Interviewer: The target is a putative pre-16S rRNA nuclease from candidate division Zixibacteria: MGRIMGLDLGDVRVGIAISDESRFLASGYGFVEYRGYNDLIKKIINIARKEEVDKIVVGLPLNMDGSKGPQAAKAEKIALLLKQKSGLAANLIDERLSTVEASRQLHAGGKKAQKGLVDMVSATVILQAFLDGQKD

The starting minibinder is: SSNLSSREAKEEYVKDMIEEIRLLNDDEREAMKKVYEKEVERNERSMEELEEIGVPEKLKEALEKHFEDNIEIYKEFLKAIEKEQQ

The predicted pose of the binder on its target:
């Protein structure tokens, strides 16, 4: 059974977390910088192949009031492109239930020099929440 | 999520994984050793980087516990591999 990859989408960076082969533990992998959707999709697919990932979950960022904004539409498009280009399952995770406040606090508290690391830790939170929801 | 249920799930996961390690051959266990060593390093780095992020203490403690638990689990797998290599 392949690993699951979790993504936290930023404007110019994407945080990456990857599960173990049993899909129980999420660990931070790193982050990538990107210019445009094609560049991002290629980088993510290359990492997914290298790490034997067969499923990708993408955080669905919502506004503070729970409404969708431009970032939610971007996440939807990226998930669709990842599915189309890789053939892997690529699903959105509704962050409103357990991860929204944690992700918001991580990004609000991030320092300029460590922004890519904030994205990675946020992706880990997102992926672990997804894995915990699948145990039952 | 329930704190008690999560702990029991982790204990069962560790037990199951150690049983799987015992069933591997020597080459497979050596490959998994490298995987688990890399996972320890990833979680240690994540915990070190968390120190630099300014977040509320409750969130920081929860995330540190998450990475610390992962490290402890992978080290248990490494110990199991060492026992089988005797």
């Amino acid at each position: 059974m392949g690993r699951i990859m979790g993504l936290d989408l930023g404007d110019v960076r994407v945080g990456i977390a990857i599960s173990d082969e049993s899909r129980f533990l999420a660990s931070g992998y790193g982050f990538v910088e990107y210019r445009g959707y094609n560049d991002l999709i290629k980088k993510i697919i290359n990492i997914a192949r290298k790490e034997e990932v067969d499923k990708i979950v993408v955080g669905l960022p919502l506004n503070m009031d729970g409404s969708k904004g431009p970032q939610a539409a971007k996440a939807e498009k990226i998930a669709l492109l990842l599915k189309q280009k890789s053939g892997l399952a690529a699903n959105l995770i509704d962050e409103r239930l357990s991860t929204v406040e944690a992700s918001r606090q991580l990004h609000a508290g991030g320092k300029k020099a460590q922004k890519g690391l904030v994205d990675m830790v946020s992706a880990t939170v997102i992926l672990q929440a997804f894995l915990d929801g699948q145990k039952d | 999520s329930s704190n008690l249920s999560s702990r029991e799930a982790k204990e069962e996961y560790v037990k199951d994984m150690i049983e799987e390690i015992r069933l591997l051959n020597d080459d497979e266990r050596e490959a998994m050793k490298k995987v688990y060593e890399k996972e320890v390093e990833r979680n240690e780095r994540s915990m070190e980087e968390l120190e630099e992020i300014g977040v509320p203490e409750k969130l920081k403690e929860a995330l540190e516990k998450h990475f610390e638990d992962n490290i402890e689990i992978y080290k248990e797998f490494l110990k199991a591999i060492e026992k089988e290599q005797q």

Designer: All structures and outcomes here are computed, not measured.

Interviewer: What does A9V+K10L+Y13N+N70Q do to the binder?

Designer: It is predicted to bind far worse, with no reliable pose. Originally, binder Ala9, Lys10 and Tyr13 gather around target Phe24, while binder Tyr13 and Asn70 hydrogen-bond to target Asp20 and the Ala26 backbone, respectively. Disturbing this patch is the likely cost.

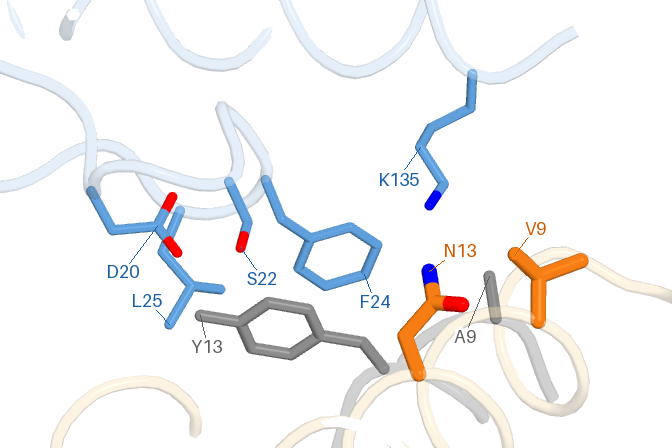
Y13N and A9V on the earlier pose near target Asp20, Phe24 and Leu25, with old side chains gray, new ones orange and target residues blue. Dashes in these pictures mark polar contacts in a single prediction; the discussion ignores those that don't recur across predictions.

Interviewer: And A9L+M32F+K38H+G54N?

Designer: Computed binding goes down, and the placement is uncertain. Beforehand, binder Ala9 touches target Phe24, and loop residue Gly54 shares a backbone hydrogen bond with target Gly109. The other two sites make little contact, but no mutation can be singled out.

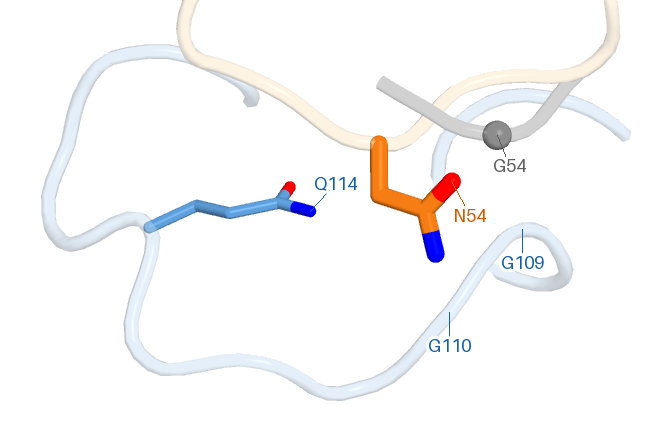
G54N beside target Gly109, Gly110 and Gln114.

Interviewer: What about A31H, in helix 2?

Designer: This mutant is predicted to bind better and becomes the running best. Neither alanine nor histidine steadily touches the target, so contacts don't explain the gain.

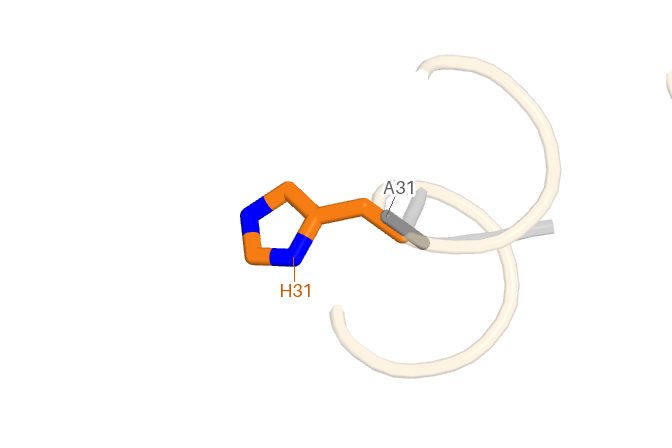
A31H, with no target residue close enough to draw.

Interviewer: How does L4N+V35D+S46F+L59F fare on top of that?

Designer: Computed binding drops sharply, leaving no dependable pose. In the running best, binder Leu59 rests against target Ala102 and Gln105, while binder Val35 and Ser46 only graze the surface. The phenylalanines may crowd the interface, or aspartate may destabilize helix 2.

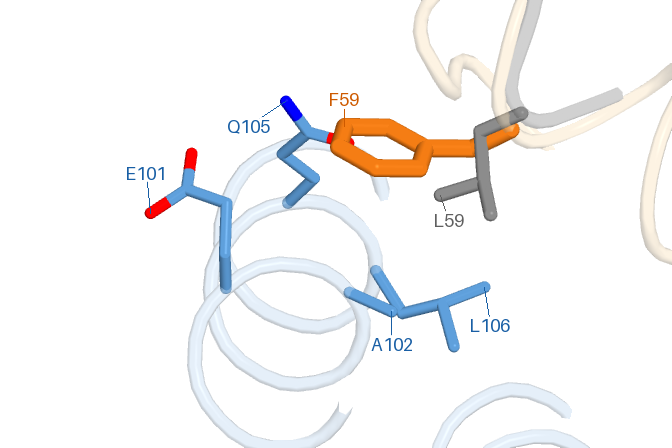
L59F on the earlier pose, near target Ala102 and Gln105.

Interviewer: What comes of E39D+G54E?

Designer: Computed binding goes up, and both are kept. The binder's shorter Asp39 retains the salt bridge to target Arg3 but loses a hydrogen bond to target Ser27. Binder Glu54 preserves the backbone bond to target Gly109 and adds packing there. Either mutation could be responsible.

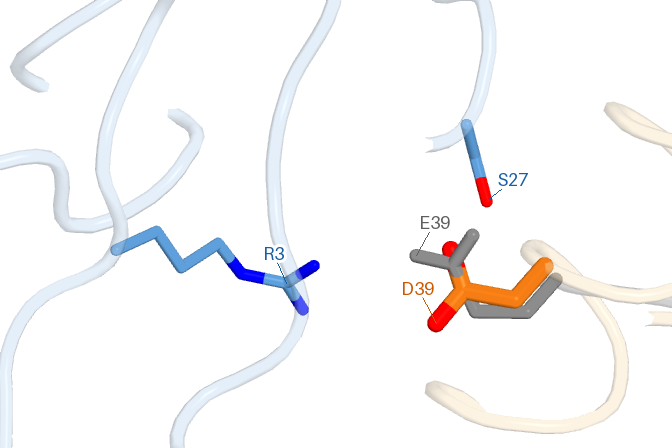
E39D with target Arg3 and Ser27.

Interviewer: And I53M, in the loop after helix 2?

Designer: Predicted binding is about the same, so isoleucine stays. It touches target Leu106, Gly109 and Val118, whereas methionine reaches Val118 and Val121, apparently an even trade of nonpolar contacts.

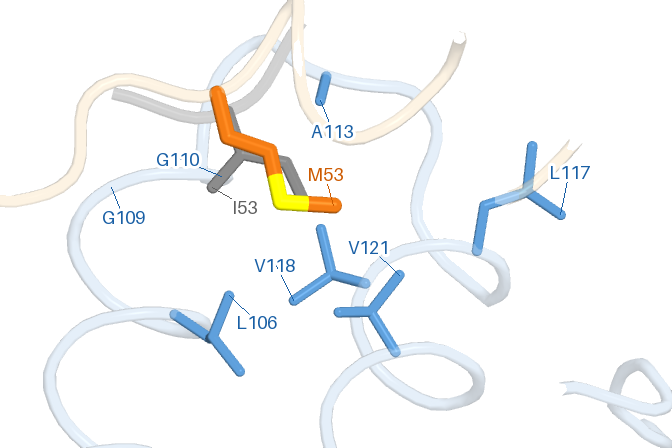
I53M among target Leu106, Gly109, Val118 and Val121.

Interviewer: What does S2I do near the N-terminus?

Designer: Computed binding hardly moves, and the mutation is set aside. Serine has no steady contact, while isoleucine meets target Ala102 and Val125, and binder Ser5 reaches target Phe24. These additions bring no evident benefit.

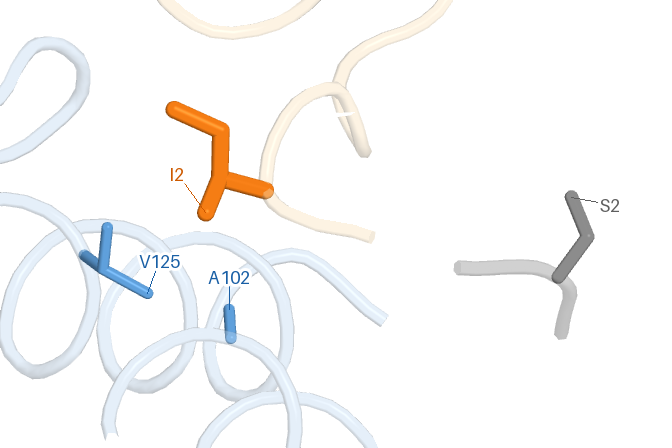
S2I on the new pose, by target Ala102 and Val125.

Interviewer: How about Y13E+E52Q+L59I+Y74A?

Designer: The mutant is predicted to bind much worse. Binder position 13 keeps target Phe24 but loses Asp20 and Leu25, and binder Ala74 scarcely reaches that leucine. Binder positions 52 and 59 also lose packing, and the pose shifts. Removing both rings from target Leu25 plausibly contributes.

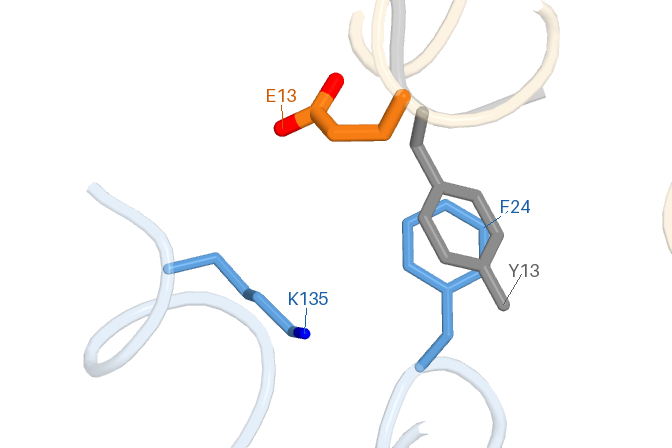
Y13E on the new pose, near target Phe24 and Lys135.

Interviewer: And L4S+K10F+R45Q+Y74E?

Designer: Computed binding falls steeply. Binder Phe10 touches target Phe24 as lysine does, and binder positions 4 and 45 have little contact to lose. Binder Glu74, however, gives up target Leu25. A carboxylate probably suits that nonpolar spot poorly, though it isn't tested alone.

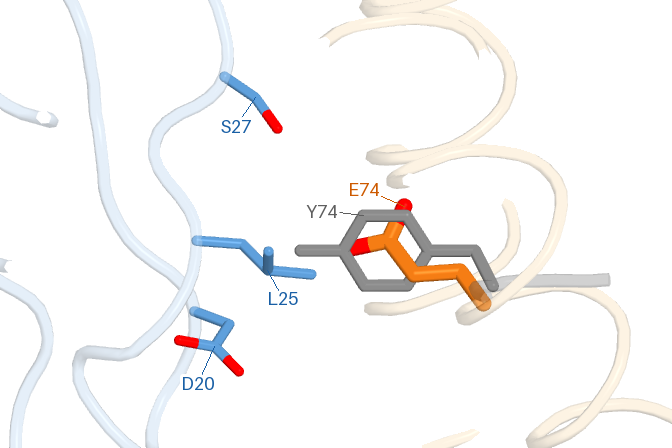
Y74E with target Asp20, Leu25 and Ser27.

Interviewer: What happens with D39M+E52A+L59F+L63K?

Designer: It is predicted to bind far worse and has no trustworthy pose. The original residues form a salt bridge with target Arg3 and lie against Ala113, Ala102, Gln105 and Val121. Methionine cannot make that bridge, and lysine would bring charge to a nonpolar contact; both may matter.

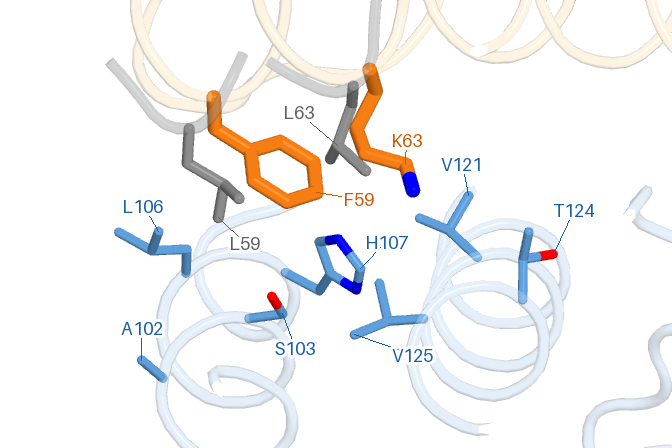
L59F and L63K near target Ala102, Leu106 and Val121.

Interviewer: And S46T, in helix 2?

Designer: Computed binding rises, making this the running best. Serine only brushes target Gly28 and Met120, whereas threonine settles against Met120, its extra methyl probably filling a small gap. Binder Glu49 and Glu52 also gain hydrogen bonds to target Gln114, and binder Leu50 meets target Val121.

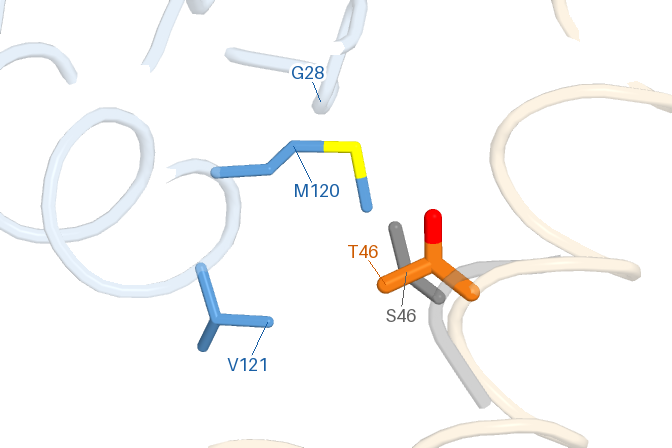
S46T beside target Gly28, Met120 and Val121.

Interviewer: What does A9F+N70V give?

Designer: The pair is predicted to bind worse. Both positions keep their packing, on target Phe24 and Leu25 respectively, but valine cannot replace the hydrogen bond from binder Asn70 to the target's Ala26 backbone. That is a plausible cause, although bulk at position 9 could contribute.

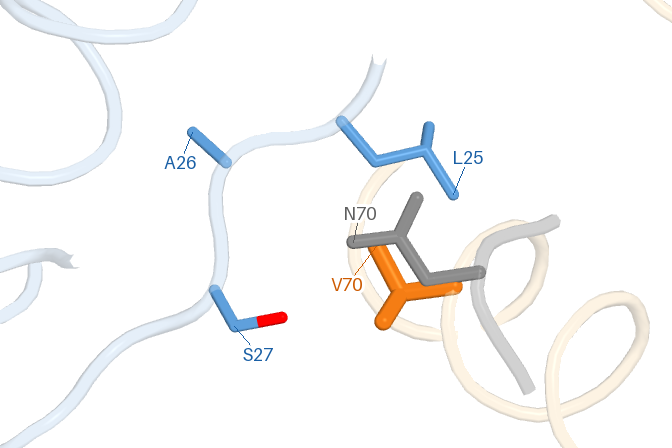
N70V with target Leu25, Ala26 and Ser27.

Interviewer: How does F67Y fare, in helix 3?

Designer: Computed binding goes down a long way. Phenylalanine sits against target Thr124, while tyrosine only skims it and Val121. Binder Glu52 also loses packing with target Gln114. The added hydroxyl may lack room or a polar partner.

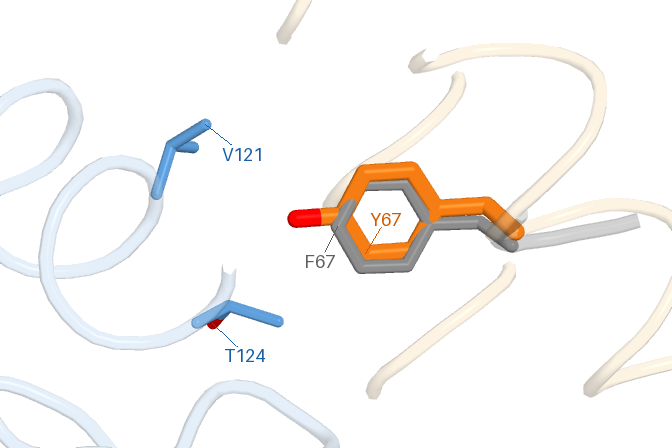
F67Y near target Val121 and Thr124.

Interviewer: What about S2I, now with binder Thr46 present?

Designer: Predicted binding is again essentially unchanged, so serine remains. Isoleucine adds contact only with target Val125, seemingly too little to matter.

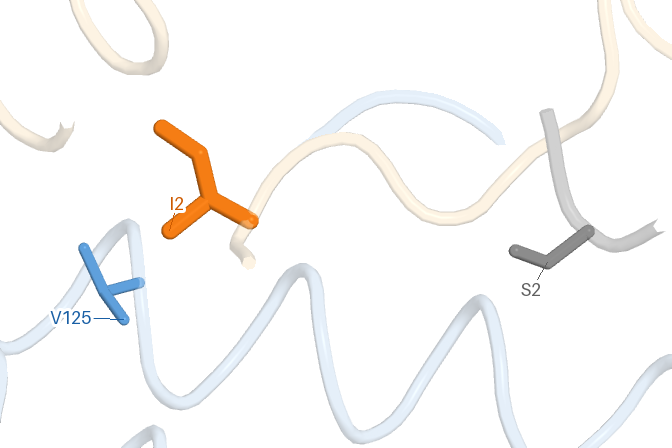
S2I on the new pose, beside target Val125.

Interviewer: And R42M+L63S+F67L+Y74D?

Designer: That mutant is predicted to bind much worse. Binder position 42 loses its salt bridge to target Glu51, and binder positions 67 and 74 let go of target Thr124 and Leu25. Binder Ser63 still touches target Val121, but the pose shifts, perhaps because helix 3 loses so much nonpolar surface.

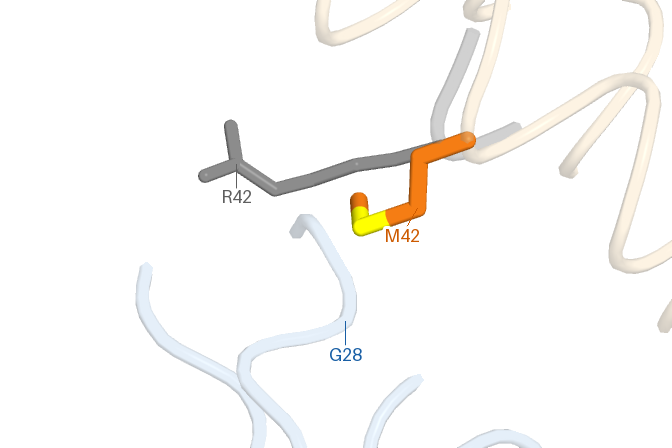
R42M on the new pose, near target Gly28.

Interviewer: What does R42M+L59Y do?

Designer: Computed binding drops heavily. Binder Tyr59 keeps leucine's partners, target Ala102 and Gln105, but the bridge to target Glu51 disappears, as do hydrogen bonds to Gln114. Binder Arg42 may be worth its closeness to the like-charged target Arg3, though tyrosine's bulk could also be at fault.

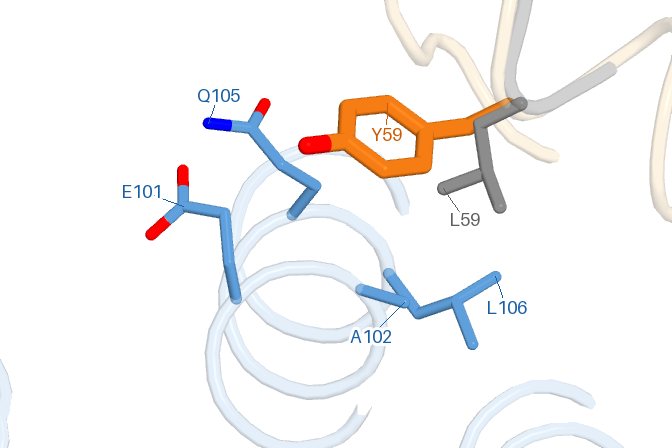
L59Y among target Ala102, Gln105 and Leu106.

Interviewer: And E49D, in helix 2?

Designer: Computed binding stays roughly level, and glutamate is retained. Either acid hydrogen-bonds to target Gln114 and leans on Leu117, so the shorter reach seems tolerated.

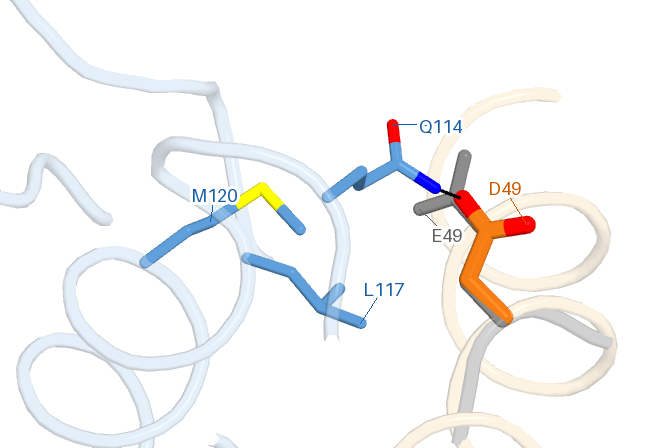
E49D with target Gln114 and Leu117.

Interviewer: How about S2I+L4F+S5R+Y74F?

Designer: It is predicted to bind better, and all four are kept. The binder's N-terminal loop, previously without steady contact, now engages: Ile2 meets target Ser98 and Ala102, and Phe4 meets target Gln128. Binder Arg5 lies against target Phe24, forms a salt bridge with Asp132 and hydrogen-bonds to the Leu131 backbone. Binder Phe74 keeps target Leu25 and adds Asp20. S2I alone is neutral, so the gain probably needs at least one of the others.

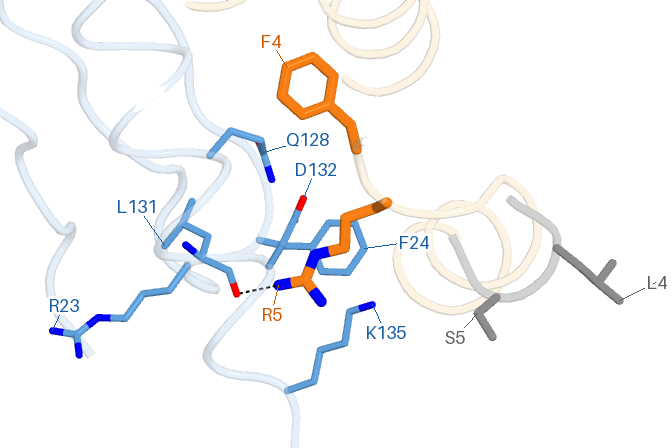
S5R and L4F on the new pose, near target Phe24, Gln128, Leu131 and Asp132.

Interviewer: Which design is best overall?

Designer: That one, carrying S2I+L4F+S5R+A31H+E39D+S46T+G54E+Y74F. It is predicted to bind far better than the start, with a confidently modelled interface: SINFRSREAKEEYVKDMIEEIRLLNDDEREHMKKVYEKDVERNERTMEELEEIEVPEKLKEALEKHFEDNIEIFKEFLKAIEKEQQ

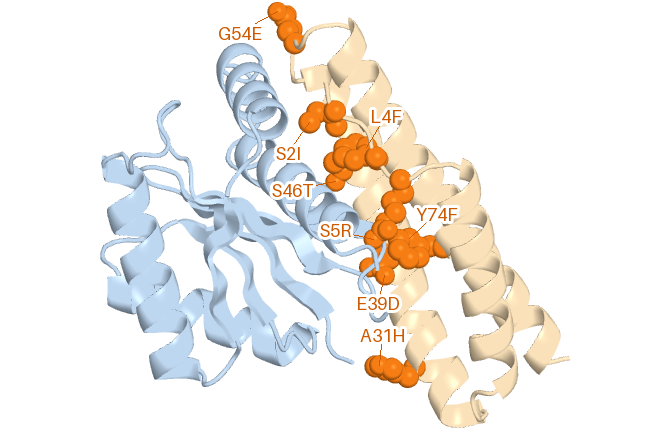
The final complex, target pale blue and binder pale orange, with side chains that differ from the start as orange spheres.

Interviewer: What does this target want from a binder?

Designer: The predictions favor covering target Phe24 and Leu25, with binder Tyr13 and an aromatic ring at 74. They also favor nonpolar binder residues at 53, 59, 63 and 67 against the target's helices, and threonine at 46 against target Met120.

Around that packing, the favored design pairs binder Arg42 with target Glu51, binder Asn70 with the target's Ala26 backbone, and an acid at 49 with target Gln114. Binder Phe4 and Arg5 may usefully extend the interface. Histidine at 31 helps for no visible reason, and binder Asp39 and Glu54 are supported only as a pair.

The clearest thing to avoid is tyrosine at binder position 67. Mutants that remove the rings at 13 or 74, replace Arg42 or Asn70, or put an aromatic at 59 or a polar residue at 63 are also predicted to bind worse, though always alongside other mutations.